Nanobody substitutions against a nucleotidyltransferase domain

The starting design was a 125-residue nanobody that set all three of its CDR loops against a largely acidic face of the target, a polymerase beta nucleotidyltransferase domain-containing protein from Pseudomonadota. All structures and binding outcomes described here were predicted by computation, and none was measured.

Target sequence: MKYGLSVQVIDQLRAVFSRYPDIKLVYLFGSRAAGNFRDGSDIDLAVLAPTMTESAFTALWNEVDSLPLVFKVDCIHFEQLENAALKQKILDSGVKFYPA

Starting nanobody: QVQLVESGGGLVQAGGSLRLSCAASGSTFRIRTMGWYRQAPGKQRELVAAISKYGDTKYADSVKGRFTISRGNAKNTVYLQMNSLSVEDTAVYYCAARPKGVQGYLDDEEKYHYWGQGTQVTVSS

Residues are numbered sequentially along each chain, without an antibody numbering scheme. The binder's CDR1 made salt bridges from Arg30 to target Asp65 and from Arg32 to target Asp74. In CDR2, Lys53 paired with target Asp42 and Asp44, Tyr54 lay against the target's strands, and Lys58 reached Glu82 in a target loop. From CDR3, Lys100 paired with target Asp42 and Lys111 with target Glu54, while the Leu106 backbone hydrogen-bonded to target Glu82. Each substitution was made in the best design so far, the incumbent, and judged against it.

The first substitution, F29N, replaced a CDR1 phenylalanine that rested on target Lys72. The design scored about level with the incumbent and was not kept. Asparagine still touched Lys72, although binder Tyr54 lost contact with target Ile76. An aromatic ring seemed unnecessary at binder position 29.

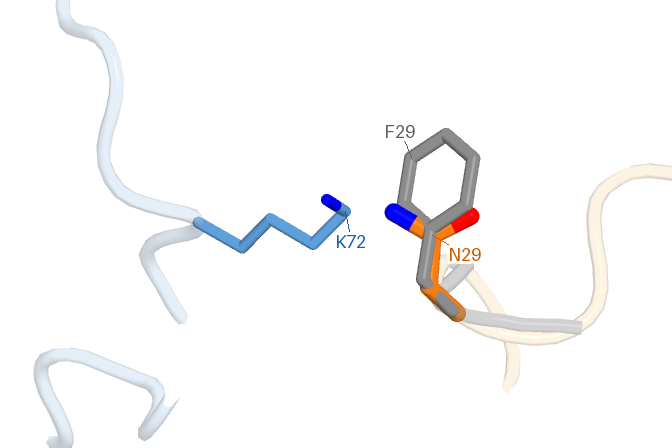
F29N beside target Lys72, with the old side chain in gray, the new one in orange and target residues in blue. Each close-up shows one of several predicted models, with close polar atoms joined by dashes; the description keeps to bonds found in a majority of the models.

In CDR3, Y105E changed a tyrosine that lay against target Glu82. This scored below the incumbent. The glutamate still touched Glu82, bringing like charges together, and repulsion was the likely cost. Binder Tyr54 and Asp56 also came away from target Ile76 and Leu86, respectively.

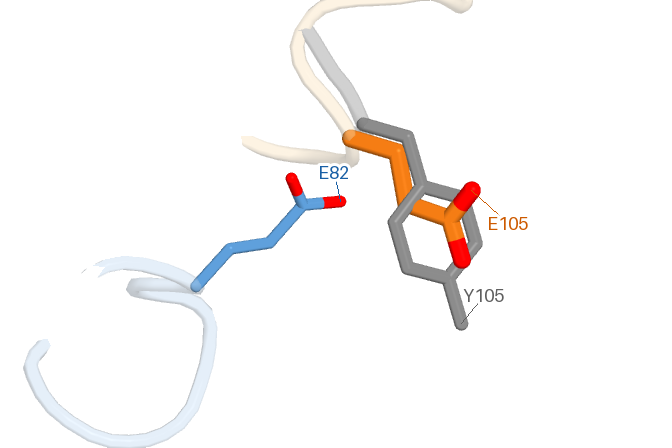
Y105E beside target Glu82.

Y54N altered the CDR2 tyrosine that packed against target Phe29, Asp44, Ile76 and Leu86 and hydrogen-bonded to Asp44 and Asp74. It scored below the incumbent. Asparagine retained only the contact with target Phe29, and the binder shifted, gaining contacts along target residues 81 to 83 while losing others with Lys72, Cys75 and Leu86. The short amide probably could not span both the hydrophobic patch and the aspartates.

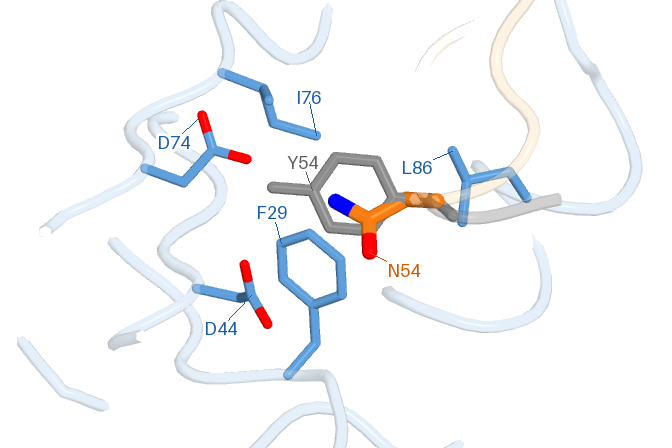
Y54N among target Phe29, Asp44, Asp74, Ile76 and Leu86.

K58H put histidine in place of the lysine that formed a salt bridge with target Glu82. The design scored far below the incumbent, and no reliable placement on the target emerged. Histidine is shorter and mostly uncharged, so it probably could not maintain the ion pair.

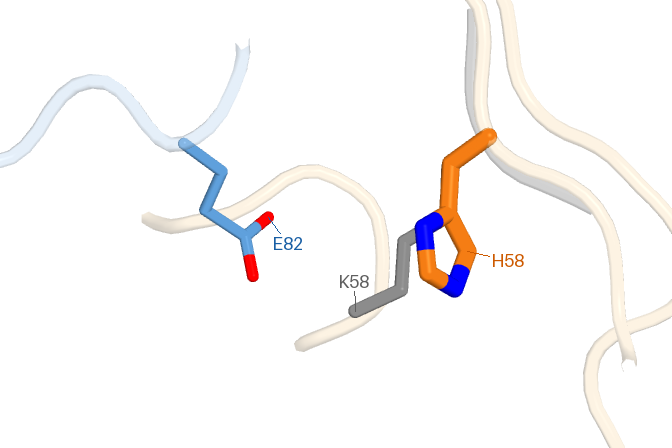
K58H near target Glu82, with the variant superimposed on the earlier design's pose.

R32F replaced the CDR1 arginine that paired with target Asp74, hydrogen-bonded to the Cys75 backbone and touched Ile76. It scored about the same as the incumbent, which stayed. Phenylalanine found no consistent partner, and the binder moved. Its Lys53 now paired with target Asp74, and its Gly55 and Asp56 reached target Asn83 and Leu81, while contacts with target Lys72, Leu86 and Trp61 were lost. The rearrangement may have compensated for the missing arginine.

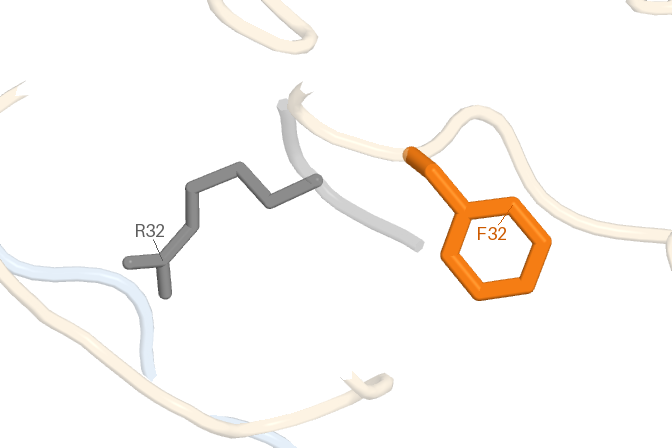
R32F, with the old binder superimposed on the new pose and no target residue close enough to draw.

With Y105L, leucine took the place of the tyrosine lying on target Glu82. The result scored far below the incumbent, and the binder's position became uncertain. Leucine has neither a broad ring nor a polar group, and may have offered little to a carboxylate.

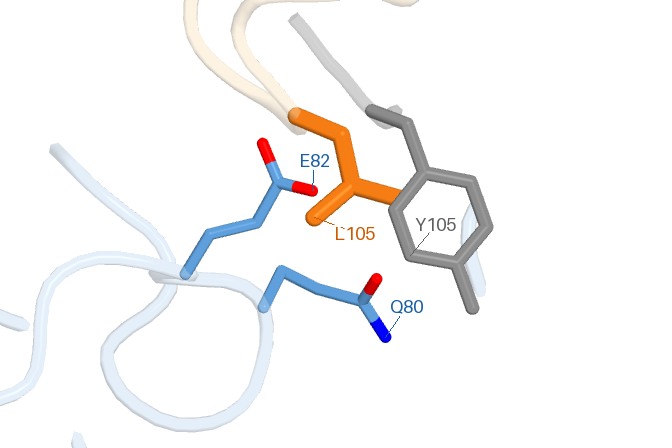
Y105L near target Gln80 and Glu82, with the variant superimposed on the earlier design's pose.

K58T exchanged the lysine paired with target Glu82 for threonine. This design scored far below the incumbent and gave no dependable model of the complex. Taken with histidine, it suggested that polarity alone was insufficient here, and that lysine's charge, reach or both mattered.

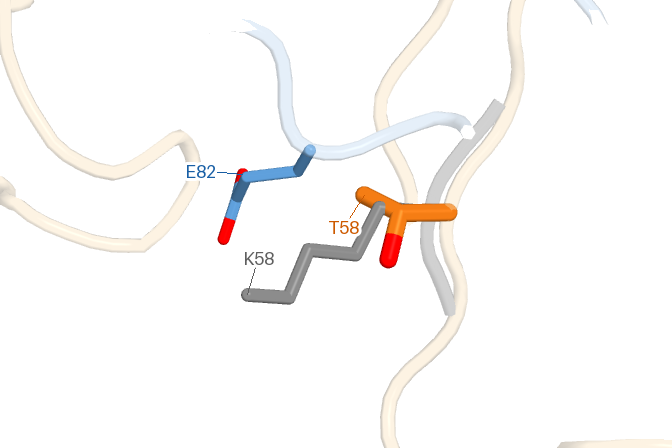
K58T near target Glu82, with the variant superimposed on the earlier design's pose.

Y105R introduced arginine where tyrosine had touched target Glu82. It scored far above the incumbent and replaced it, so Arg105 was carried forward. The arginine also packed against Glu82, although this model showed no salt bridge between them. A positive charge beside that acidic loop residue was a plausible advantage, but the contacts alone did not explain so large a gain.

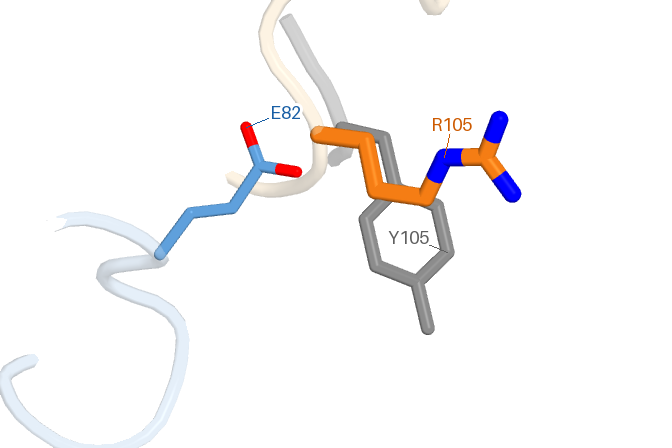
Y105R beside target Glu82.

G101F added an aromatic ring at a CDR3 glycine that only grazed target Phe57, Trp61 and Asp74. The design scored far below the incumbent and could not be placed with confidence. There may have been no room for the ring, or the loop may have needed a backbone conformation that favors glycine.

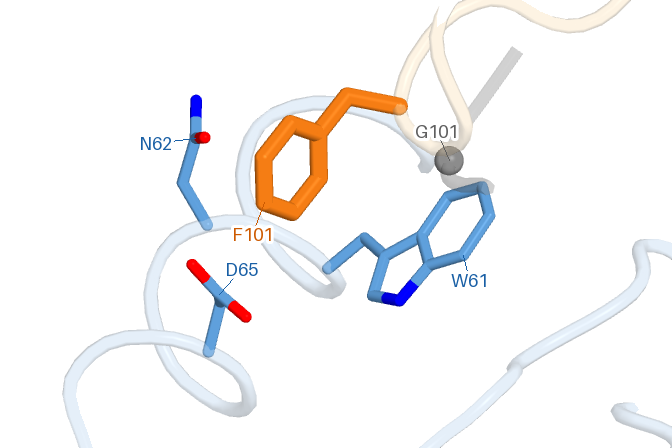
G101F with target Trp61, Asn62 and Asp65.

D56K reversed the charge of a CDR2 aspartate resting on target Asn83 and Leu86. It scored far below the incumbent, leaving the pose in doubt. The aspartate's partners were uncharged, so lysine had no obvious ion pair to gain there, and its length or its proximity to binder Lys53 and Lys58 may have disturbed the loop.

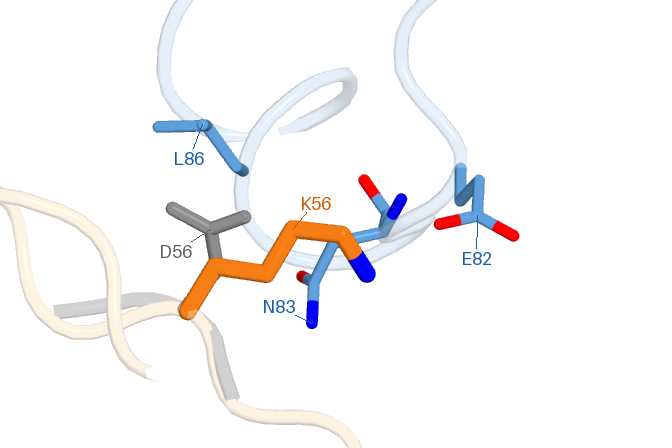
D56K near target Glu82, Asn83 and Leu86, with the variant superimposed on the earlier design's pose.

G101V placed a smaller, branched side chain at the glycine that brushed target Phe57, Trp61 and Asp74. Valine also scored far below the incumbent, with no trustworthy pose. The difficulty thus extended beyond large rings, consistent with either very tight space or a need for glycine's backbone freedom.

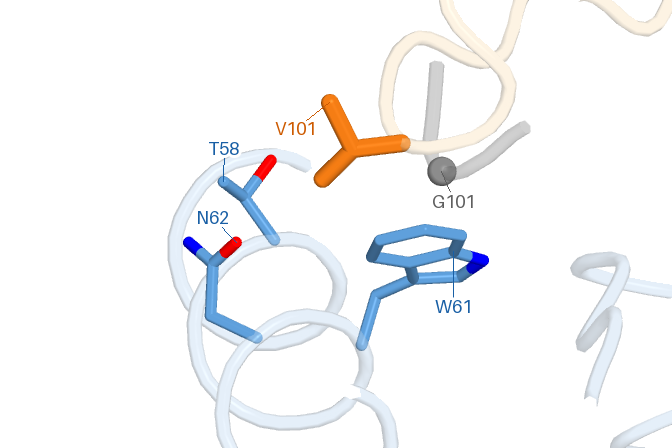
G101V with target Thr58, Trp61 and Asn62.

F29D swapped the binder phenylalanine on target Lys72 for aspartate. This scored above the incumbent and took its place, carrying both Asp29 and Arg105. The aspartate touched Lys72 without a defined salt bridge. Since the similarly sized asparagine had made little difference earlier, the benefit probably came from negative charge near the lysine.

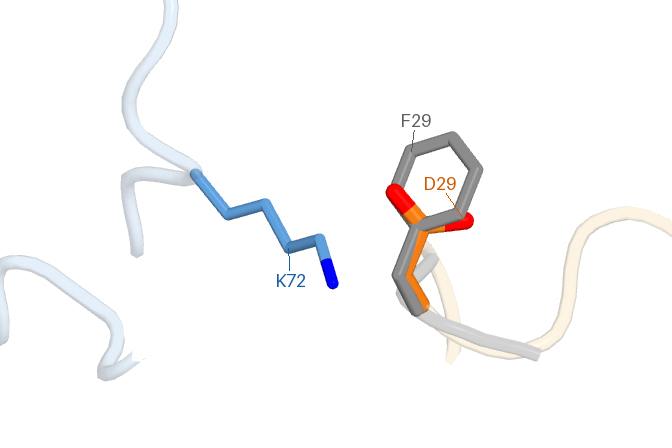
F29D beside target Lys72.

R32V shortened the arginine that engaged target Asp74, Ile76 and the Cys75 backbone. The design scored far below the incumbent, and its orientation on the target was unresolved. Loss of the arginine could hardly be the whole explanation, because phenylalanine had been tolerated in the starting design. Perhaps the small, branched valine could not support a similar compensating shift.

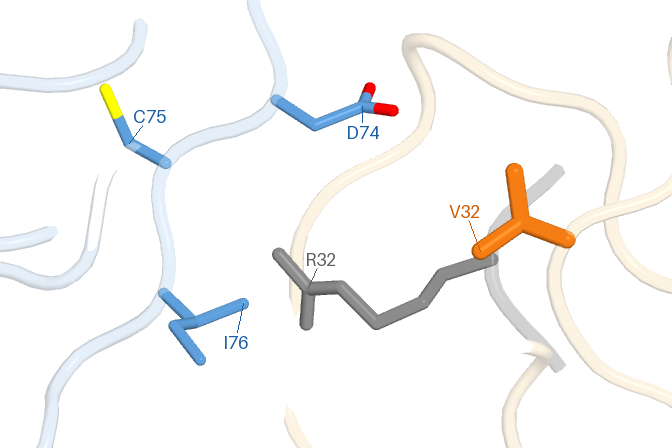
R32V with target Asp74, Cys75 and Ile76.

Q103H changed a CDR3 glutamine that had initially touched target Glu54 and Phe57. In the incumbent it lay against target Phe57, Ile76 and His77 and hydrogen-bonded to the backbone of Cys75 and His77. Histidine scored below the incumbent. Only the Phe57 contact survived, suggesting that the rigid ring could not reproduce the flexible amide's fit to the strand backbone.

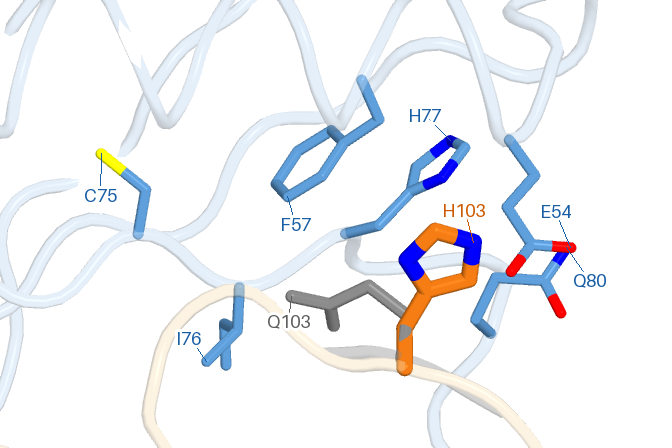
Q103H among target Glu54, Phe57, Cys75, Ile76, His77 and Gln80.

Y54V replaced the tyrosine that touched target Phe29, Asp44 and Leu86 and hydrogen-bonded to Asp44 and Asp74. It scored far below the incumbent and yielded no convincing complex. With neither a small polar residue nor a small hydrophobic one matching tyrosine, the site appeared to favor a long aromatic side chain with a polar tip.

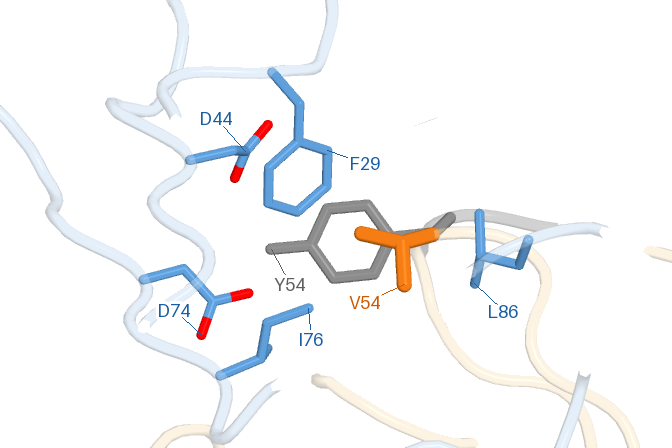
Y54V among target Phe29, Asp44, Asp74, Ile76 and Leu86.

R105Y restored the original tyrosine in place of an arginine that, in the incumbent, both packed against target Glu82 and formed a salt bridge with it. The reversion scored below the incumbent. Tyrosine kept only the packing, and binder Gln103 lost its hydrogen bond to the target Cys75 backbone. A new salt bridge from binder Asp29 to target Lys72 apparently did not make up the difference.

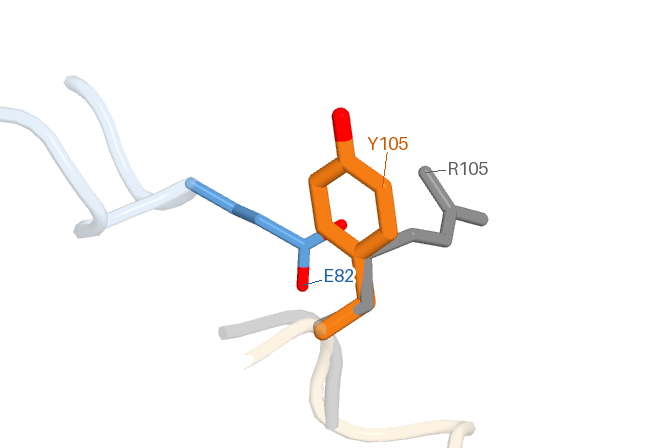
R105Y beside target Glu82.

E110D shortened a CDR3 glutamate that had no persistent contact with the target. The design scored on a par with the incumbent and was not retained. Aspartate likewise stayed clear of the target, so preserving the charge at this position probably left the interface undisturbed.

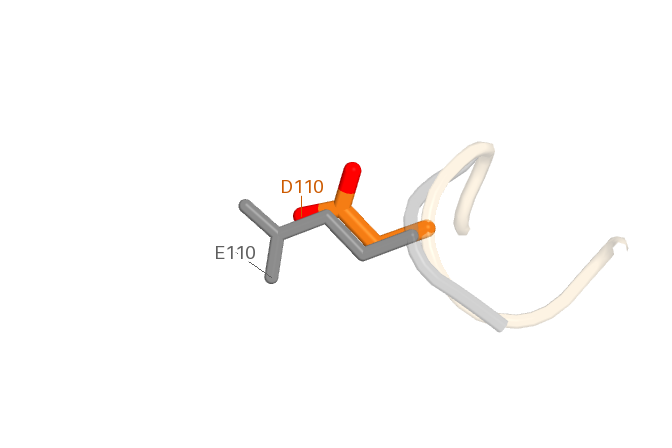
E110D, with no target residue close enough to draw.

R105L substituted leucine for the arginine paired with target Glu82. This scored below the incumbent. Leucine still touched Glu82, but the salt bridge disappeared, as did the hydrogen bond from binder Gln103 to target Cys75. The same losses with tyrosine suggested that arginine both supplied a complementary charge and helped position CDR3.

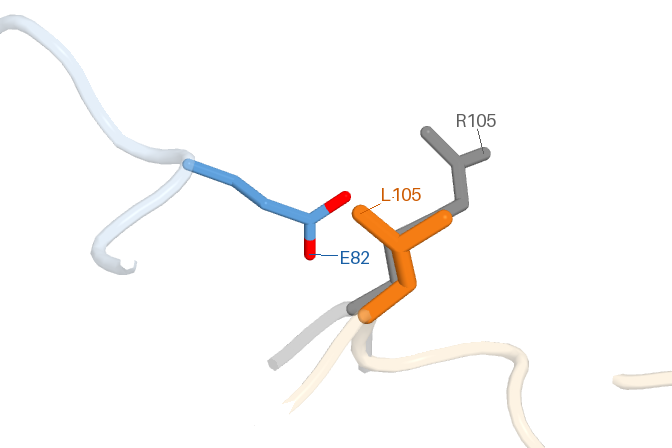
R105L beside target Glu82.

The best design overall carried Y105R and F29D. It scored far above the starting nanobody, and its interface was predicted with confidence.

Final nanobody: QVQLVESGGGLVQAGGSLRLSCAASGSTDRIRTMGWYRQAPGKQRELVAAISKYGDTKYADSVKGRFTISRGNAKNTVYLQMNSLSVEDTAVYYCAARPKGVQGRLDDEEKYHYWGQGTQVTVSS

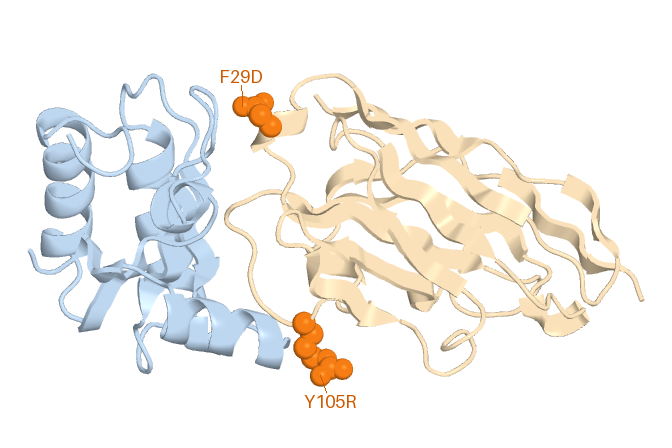
The final complex, with the target in pale blue, the binder in pale orange and the side chains introduced by F29D and Y105R as orange spheres.

The predictions favored a binder that met this acidic face with long, positively charged side chains in particular places. The clearest case was target Glu82, held by binder Lys58, Arg105 and the Leu106 backbone. Histidine or threonine at 58 scored far below lysine, and arginine was preferred to tyrosine or leucine at 105, where an acid was also disfavored. Binder Arg30, Lys53, Lys100 and Lys111 kept their salt bridges in the final model but were never varied, so their importance remained untested. Charge had to suit the local surface: aspartate was favored at binder position 29, beside target Lys72, and was much preferred to lysine at 56.

Elsewhere on the binder, the predictions favored tyrosine at 54 to combine hydrophobic packing with hydrogen bonds to target Asp44 and Asp74, glutamine at 103 to engage the target's strand backbone, and glycine at 101. Arginine remained a sound choice at 32, where phenylalanine was tolerated with a changed pose, and the choice of acid at 110 mattered little. For predicted binding, the changes to avoid were small side chains at 32 or 54, added bulk at 101, histidine at 103, lysine at 56, and loss of the positive charges around target Glu82.